Reshaping a nanobody against an HTH merR-type domain-containing protein

The target is an HTH merR-type domain-containing protein, with this sequence: MSRPSSHPDRPTLIPGPLAAQEAGVAPATIRKWVQLGRLRPAGRAGRAQLFRLEDVFAAERAARGAHRGPRRADG

The starting nanobody, numbered sequentially rather than by an antibody scheme, is: DVQLVESGGGLVQPGGSLRLSCAASGFTFSHYYMGWFRQAPGKEREFIGAISPRYNLKWYAYSEKGRFTISRDNSKNTLYLQMNSLRPEDTAVYYCAASRGGRSFHGGPNYWGQGTLVTVSS

Backbone model:
């Protein structure tokens, strides 16, 4: 069953597997980011940690590095 | 022939509100992450926020202070940005963007619109 849509005035909190799906990474990567302190849970639903989607994407950006060489559109 | 066409920009007084629209065509709108960026003169393009294709999950740049709200209407292939409590610092060209992946739009969206100008001035 789909969850209700998030309201604009509330941060979206999601469990780790959904965070991994949205960020395009393996679930283990989400756990690694938490272990390394790059991603902090923002809530819980029972035993499941919940994450702010903004934080998940910020962690993904940090893991990829902010620096890339000169931009290349294609080869 | 993907197109993203922004509209709704214009001149508005400080403290006012404006709703931007982005009409999309040439791709399956409901399958794409959609987002908004802006670029003020002389500055780098800045991420504002985005909304996912599934579950309509929303996220905003940390600098966003809760004045802006993103929404989408898949039946109209349209993305919206509601902007409230506008300030002169919000003056910029606002861009719609689309991405297939769940990754950040930071430097990576598949498609961009041409932009709509918002000017906030007395």
């Amino acid at each position: 069953m789909s969850r209700p849509s998030s309201h604009p005035d509330r941060p979206t909190l999601i469990p780790g597997p959904l965070a991994a799906q949205e960020a395009g990474v393996a679930p283990a990567t989400i756990r690694k980011w938490v272990q390394l302190g790059r991603l902090r849970p923002a809530g819980r639903a029972g035993r499941a940690q919940l994450f702010r989607l903004e934080d998940v994407f910020a962690a993904e950006r940090a893991a990829r590095g902010a620096h890339r060489g000169p931009r290349r559109a294609d080869g | 022939d993907v197109q993203l066409v922004e509209s709704g920009g214009g001149l508005v007084q400080p403290g006012g509100s404006l709703r931007l629209s982005c009409a999309a065509s040439g791709f399956t709108f409901s399958h794409y992450y959609m987002g908004w960026f802006r670029q003020a003169p002389g500055k780098e393009r800045e991420f504002i926020g985005a909304i996912s294709p599934r579950y309509n999950l929303k996220w905003y740049a940390y600098s966003e202070k809760g004045r802006f709200t993103i929404s989408r209407d898949n039946s109209k292939n349209t993305l919206y940005l509601q902007m409230n409590s506008l300030r002169p610092e919000d003056t910029a060209v606002y861009y719609c963007a689309a991405s297939r992946g769940g990754r950040s739009f930071h430097g990576g969206p598949n498609y961009w619109g041409q932009g709509t100008l918002v000017t906030v001035s007395s």

Every structure and binding effect here is computed, not measured.

Does making Y33R, Y55T and S104N in the nanobody weaken or strengthen binding to the target? Prediction: it weakens it.

In the starting binder, Tyr33 of CDR1 packs against and hydrogen-bonds to target Glu22, Tyr55 of CDR2 rests on target Leu18, and Ser104 of CDR3 meets target Arg61. The variant cannot be placed reliably. Removing two aromatic rings may cost packing, but the replacements cannot be judged separately. The starting sequence remains our working design.

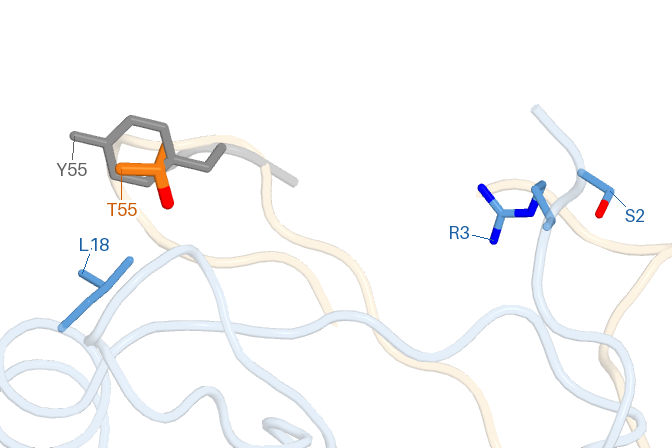
Y55T, with the old side chain in gray, the new one in orange, and target Ser2, Arg3 and Leu18 in blue. Here and below, any dashes link polar atoms that lie close in one sampled model; some don't hold up in repeat predictions, and the text doesn't count them.

Does the combination L57Q, R103G and S104V favour binding or disfavour it? Prediction: it disfavours it.

Binder Leu57 nestles among target Thr12, Ile14, Leu18, Glu22 and Leu53, while binder Arg103 forms a salt bridge with target Glu60. No dependable arrangement emerges for the variant. Polar glutamine plausibly suits that largely hydrophobic patch less well, and glycine cannot make a salt bridge. We keep none of these.

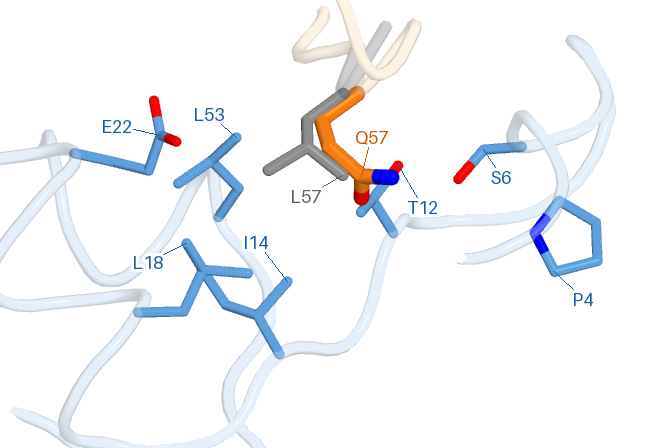
L57Q, laid onto the earlier pose, among target Thr12, Ile14, Leu18, Glu22 and Leu53.

Would a variant with Y55H, R103Y and H106E outcompete the working design for the target? Prediction: no, plausibly it would lose.

The original residues touch target Leu18, Glu60 and Arg61, respectively. Glutamate at binder position 106 might seem a natural partner for that arginine, but the variant's position is too uncertain to show any pairing or to explain the loss. The working design stands.

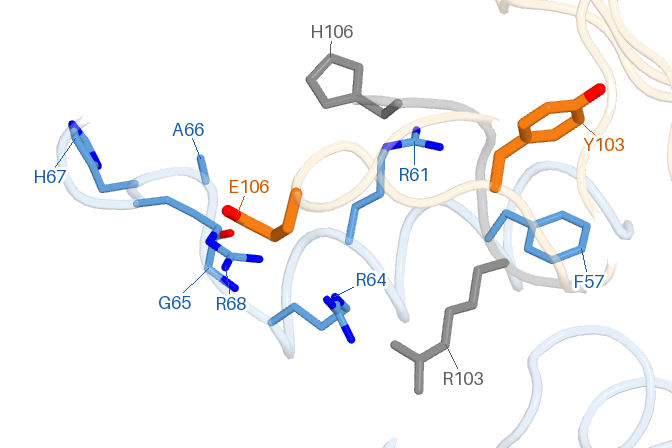
R103Y and H106E, laid onto the earlier pose, near target Phe57, Arg61 and Arg64.

Do H31S, Y55H, R103Y and S104K together weaken or strengthen binding? Prediction: neither; it holds about steady.

The binder shifts, bringing its Tyr103 and Tyr33 against target Phe57. In exchange, its His55 only grazes target Leu18 and Glu22, position 104 leaves target Arg61, and framework Tyr62 lets go of target Glu54 and Asp55. Position 31 has no lasting contact either way. Gains and losses seem to cancel, and nothing is carried forward.

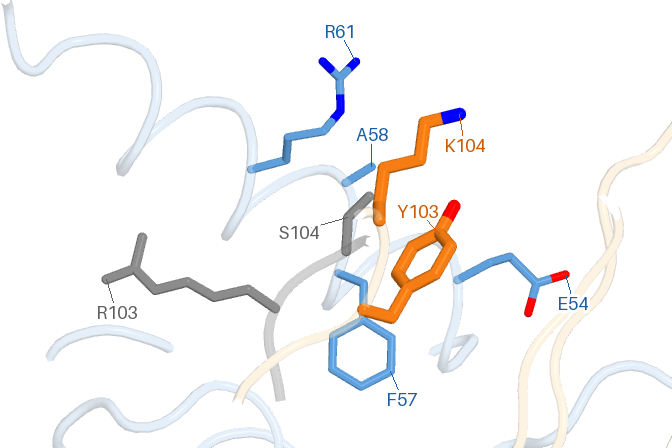
R103Y and S104K, with the old binder laid onto the new pose, near target Glu54, Phe57, Ala58 and Arg61.

Does the set R54K, N56D, S99A and G101R favour binding or disfavour it? Prediction: it favours it.

Binder position 54 gives up a faint touch on target Gln21, and position 56 picks one up on target Thr12. Positions 99 and 101 have no consistent partner on the target before or after, so the contacts do not explain the gain. All four replacements enter the working design.

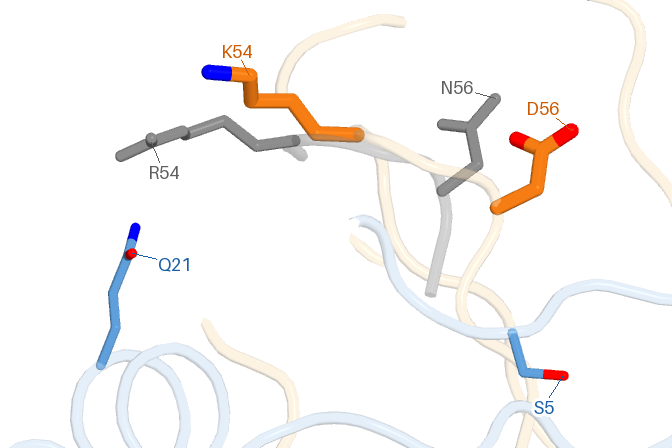
N56D and R54K, with target Ser5 and Gln21.

Would a variant with D56N and R103Y outcompete this new working design? Prediction: yes, plausibly it would.

By now binder Arg103 lies against target Phe57 and hydrogen-bonds to the backbone of target Ala23. Tyrosine instead spreads across target Phe57, Glu60, Arg61 and Arg64, adding a backbone hydrogen bond to Arg61. A ring can pack against both another ring and the carbon stems of charged side chains, which probably helps here, although position 56 also reverts and loses its light touch on target Thr12. The gain comes despite binder Tyr62 losing its contacts and binder Arg101 nearing the similarly charged target Arg64. Both replacements stay.

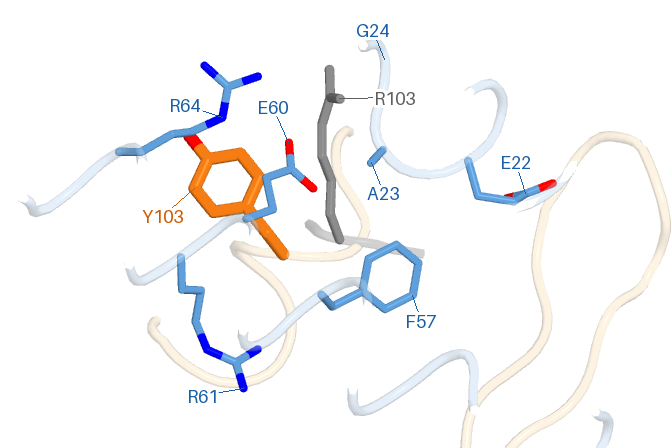
R103Y, with target Ala23, Phe57, Glu60, Arg61 and Arg64.

Do Y33P, S52L, Y55W and Y103K weaken or strengthen binding? Prediction: they weaken it greatly.

Binder Tyr33 hydrogen-bonds to both the side chain and backbone of target Glu22 and leans on target Phe57. Proline has neither its hydroxyl nor its aromatic ring, and lysine removes the broad face of binder Tyr103. Positions 52 and 55 also grow bulkier beside target Glu22 and Leu18. Any of these could hurt, but there is no trustworthy complex to tell us which. We discard them.

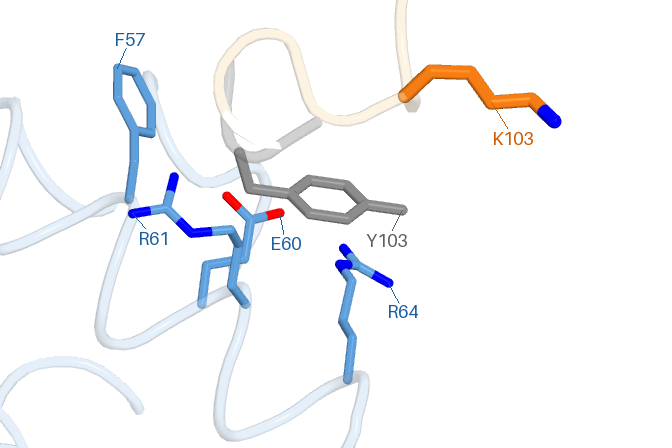
Y103K, laid onto the earlier pose, with target Phe57, Glu60, Arg61 and Arg64.

Does the pair G102Y and H106Y favour binding or disfavour it? Prediction: it strongly disfavours it.

Binder Gly102 just brushes target Phe57, and binder His106 sits against target Arg61. With two tyrosines, the nanobody finds no convincing placement. Perhaps the rings crowd the interface, or CDR3 needs the backbone freedom of glycine. Neither is kept.

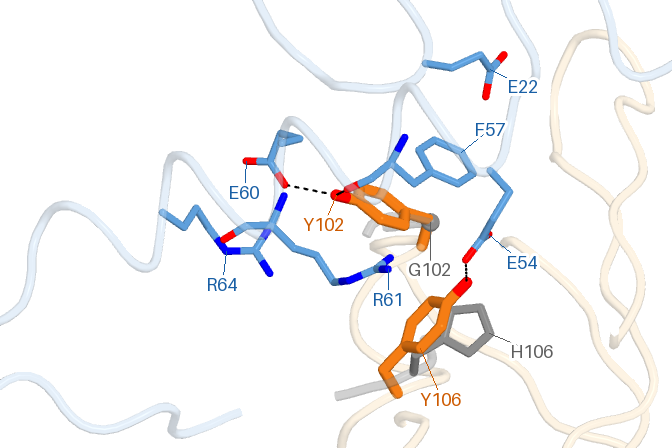
G102Y and H106Y, with target Glu22, Phe57, Glu60 and Arg61.

Would a variant with K58R, S104K and H106L beat the working design to the target? Prediction: yes, it plausibly would.

Where histidine met only target Arg61, binder Leu106 covers target Phe57, Ala58 and Arg61. A branched hydrophobic side chain suits this stretch of helix and is the likeliest contributor, though it is not tested alone. Binder Lys104 has no lasting contact, and Arg58 trades a backbone hydrogen bond to target Thr12 for glancing contacts. Elsewhere, binder Gly66 gains a backbone hydrogen bond to target His7, binder Leu57 leaves target Leu53, and binder Tyr103 loses its backbone bond. All three replacements go forward.

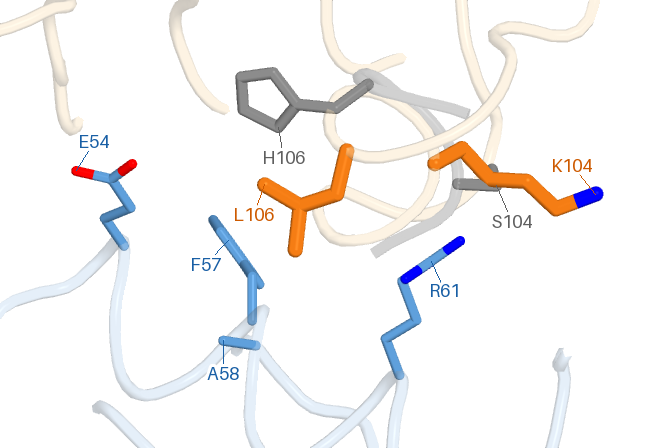
H106L and S104K, with target Glu54, Phe57, Ala58 and Arg61.

Do R58K, R101Q and Y103N weaken or strengthen binding? Prediction: they weaken it sharply.

In the working design, binder Arg101 now makes a salt bridge with target Glu60 and a hydrogen bond to the backbone of target Ala23. Neutral glutamine keeps neither. The small Asn103 merely skims target Arg61, giving up the wide footprint of tyrosine, and the binder shifts. Its Lys58 recovers the backbone bond to target Thr12, apparently too little to compensate. We leave this step behind.

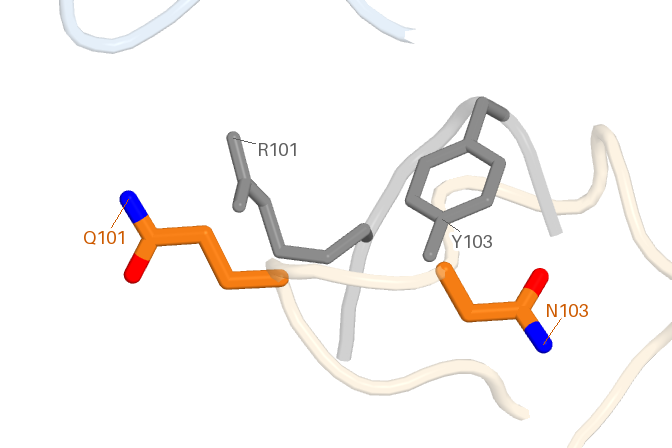
Y103N and R101Q, with the old binder laid onto the new pose and no target residue near enough to draw.

Does combining L57W, G102M and L106Q favour binding or disfavour it? Prediction: it disfavours it heavily.

Both binder leucines occupy largely nonpolar surfaces, Leu57 by target Ile14 and Leu18, and Leu106 by target Phe57 and Ala58. Tryptophan may be too large for the first and glutamine too polar for the second, while methionine may constrain the loop at 102. These remain guesses, since the variant's placement is uncertain. The working design is unchanged.

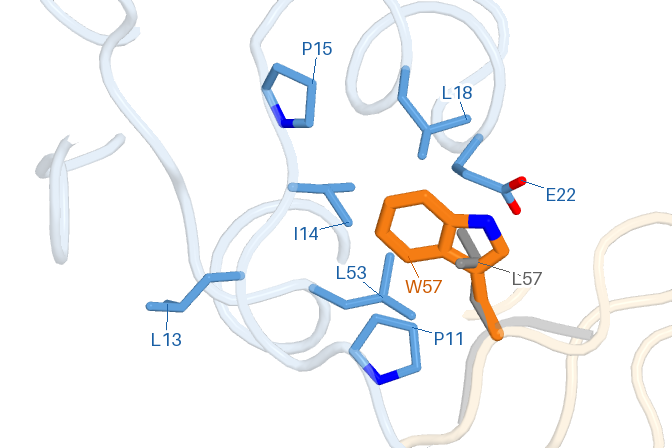
L57W, laid onto the earlier pose, with target Ile14, Leu18, Glu22 and Leu53.

Would a variant with Y55H, G108S and N110D outcompete the working design? Prediction: yes, plausibly so.

Binder His55 stays against target Leu18 but lacks the hydrogen bond that tyrosine was making to target Gln21. Positions 108 and 110 make no regular target contact in either form, and binder Leu57 regains target Leu53. The binder may be seated better, but the contacts offer no clear cause. We adopt all three.

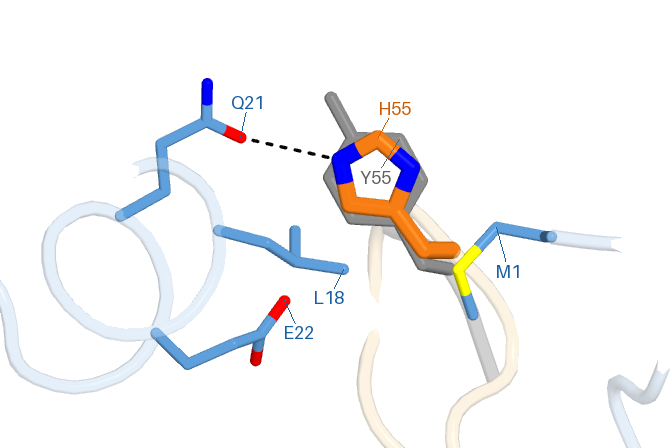
Y55H, with target Met1, Leu18, Gln21 and Glu22.

Do Y33W, S52R and L57N weaken or strengthen binding? Prediction: they weaken it by a wide margin.

All three binder positions border target Glu22. Tryptophan lacks the hydroxyl of Tyr33, asparagine offers little to the hydrophobic patch around Leu57, and arginine, despite its complementary charge, may not fit where serine did. The model settles on no reliable complex, so blame cannot be divided. None is retained.

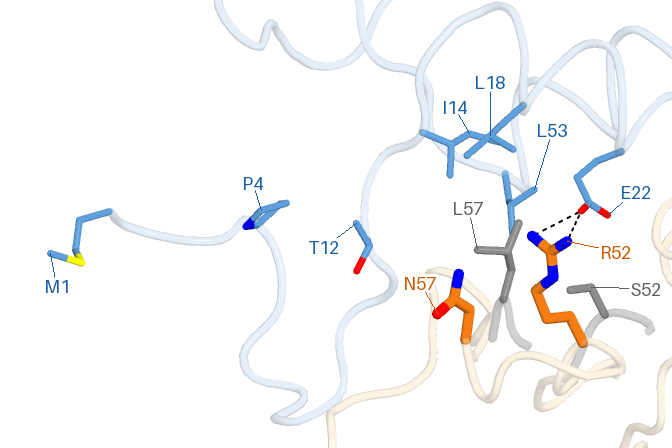
L57N and S52R, with target Thr12, Ile14, Leu18, Glu22 and Leu53.

Does the set H31S, S52T, R58P and K104R favour binding or disfavour it? Prediction: neither, it seems.

Binder Thr52 presses on target Glu22, which serine hardly reached. Binder Arg58 by now has a backbone hydrogen bond to target Thr12, and proline preserves it, as is possible for a bond that needs no side chain. Positions 31 and 104 still lack steady partners. However, binder Leu57 slips off target Ile14, Leu18 and Glu22, perhaps offsetting any gain. We stay with the working design.

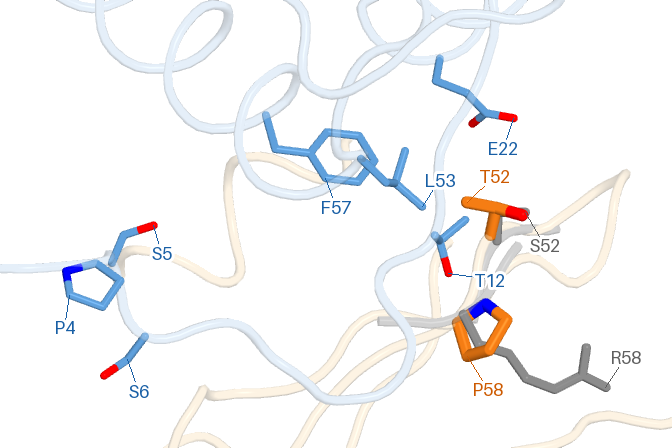
R58P and S52T, with target Thr12, Glu22, Leu53 and Phe57.

Would a variant with R58S, R101E and Y103R win the target from the working design? Prediction: no, plausibly it would lose badly.

Binder Glu101 loses the links to target Ala23 and Glu60, and its negative charge may be repelled by the latter. The binder moves, and its Ser58 scarcely reaches target Thr12. Binder Arg103 forms its own salt bridge with target Glu60, but gives up packing on target Arg61 and lies near the positive target Arg64. Relocating the salt bridge does not rescue this combination, and we drop it.

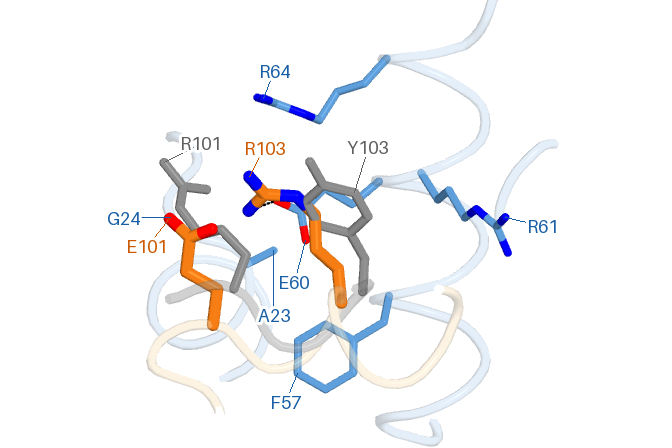
Y103R and R101E, with target Ala23, Phe57, Glu60, Arg61 and Arg64.

Do R101Y and L106F weaken or strengthen binding? Prediction: they weaken it greatly.

Binder Phe106 keeps the contacts of leucine with target Phe57, Ala58 and Arg61, whereas binder Tyr101 holds on to nothing. That points to the lost arginine, though the larger ring at 106 could contribute to the accompanying shift of the binder. Neither replacement is taken up.

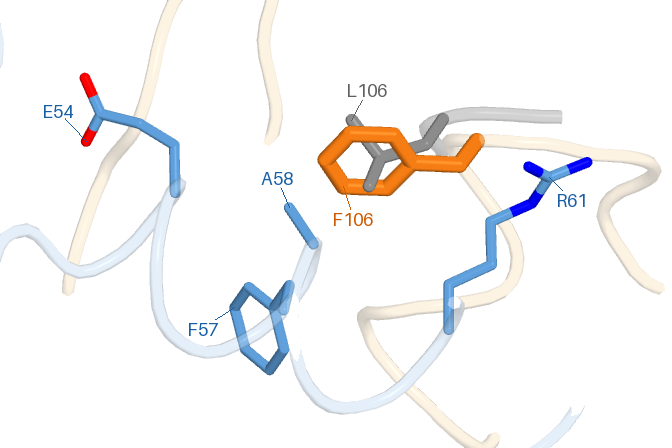
L106F, with target Glu54, Phe57, Ala58 and Arg61.

Does making N56Y, L57K, R58I and G102W favour binding or disfavour it? Prediction: it strongly disfavours it.

Lysine brings a charge to the binder position facing target Ile14, Leu18 and Leu53, and tryptophan adds great bulk beside target Phe57. These seem likelier culprits than position 56, which had no firm contact, or 58, which bonded through its backbone. No credible placement is available to confirm that, and the step is set aside.

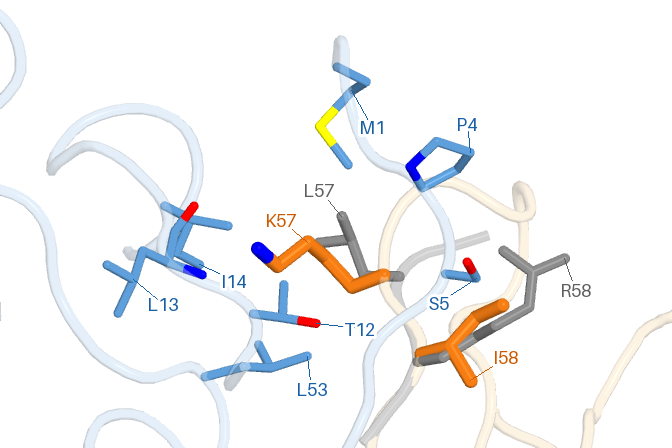
L57K and R58I, laid onto the earlier pose, with target Thr12, Leu13, Ile14 and Leu53.

The best design overall carries R54K, Y55H, K58R, S99A, G101R, R103Y, S104K, H106L, G108S and N110D. It is predicted to bind far better than the start, with moderate confidence in the modelled interface. Its sequence is: DVQLVESGGGLVQPGGSLRLSCAASGFTFSHYYMGWFRQAPGKEREFIGAISPKHNLRWYAYSEKGRFTISRDNSKNTLYLQMNSLRPEDTAVYYCAAARRGYKFLGSPDYWGQGTLVTVSS

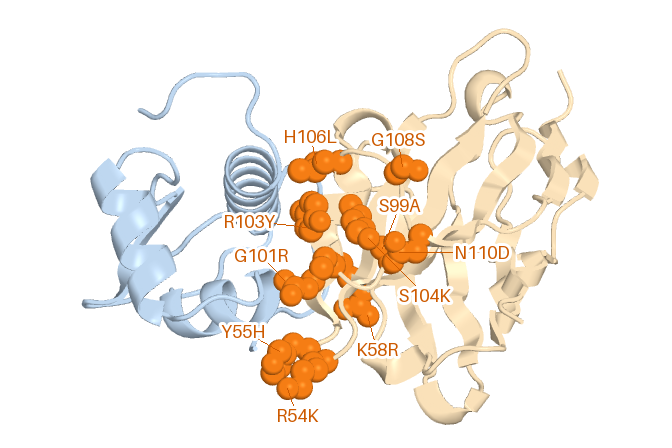
The final complex, with the target in pale blue, the binder in pale orange, and side chains that differ from the start as orange spheres.

What, then, does this target want from a binder? In CDR3, the predictions favour arginine at 101 to reach target Glu60 and the Ala23 backbone, tyrosine at 103 to span target Phe57, Glu60, Arg61 and Arg64, and leucine at 106 over target Phe57, Ala58 and Arg61. In the other loops, they favour Tyr33 for hydrogen bonds to target Glu22, a modest ring at 55 on target Leu18, and Leu57 in the patch around target Ile14, Leu18 and Leu53. Binder Trp59 lies on target Leu53 and Phe57, and binder Tyr60 on target Pro8, though neither is varied. Binder positions 31, 58 and 104 look more tolerant.

The predictions argue against losing the positive charge at binder position 101, putting polar, charged or oversized side chains at 57, replacing the tyrosines at 33 and 103, and adding bulk at Gly102. Because every step changes several residues, each of these preferences is an inference from combinations.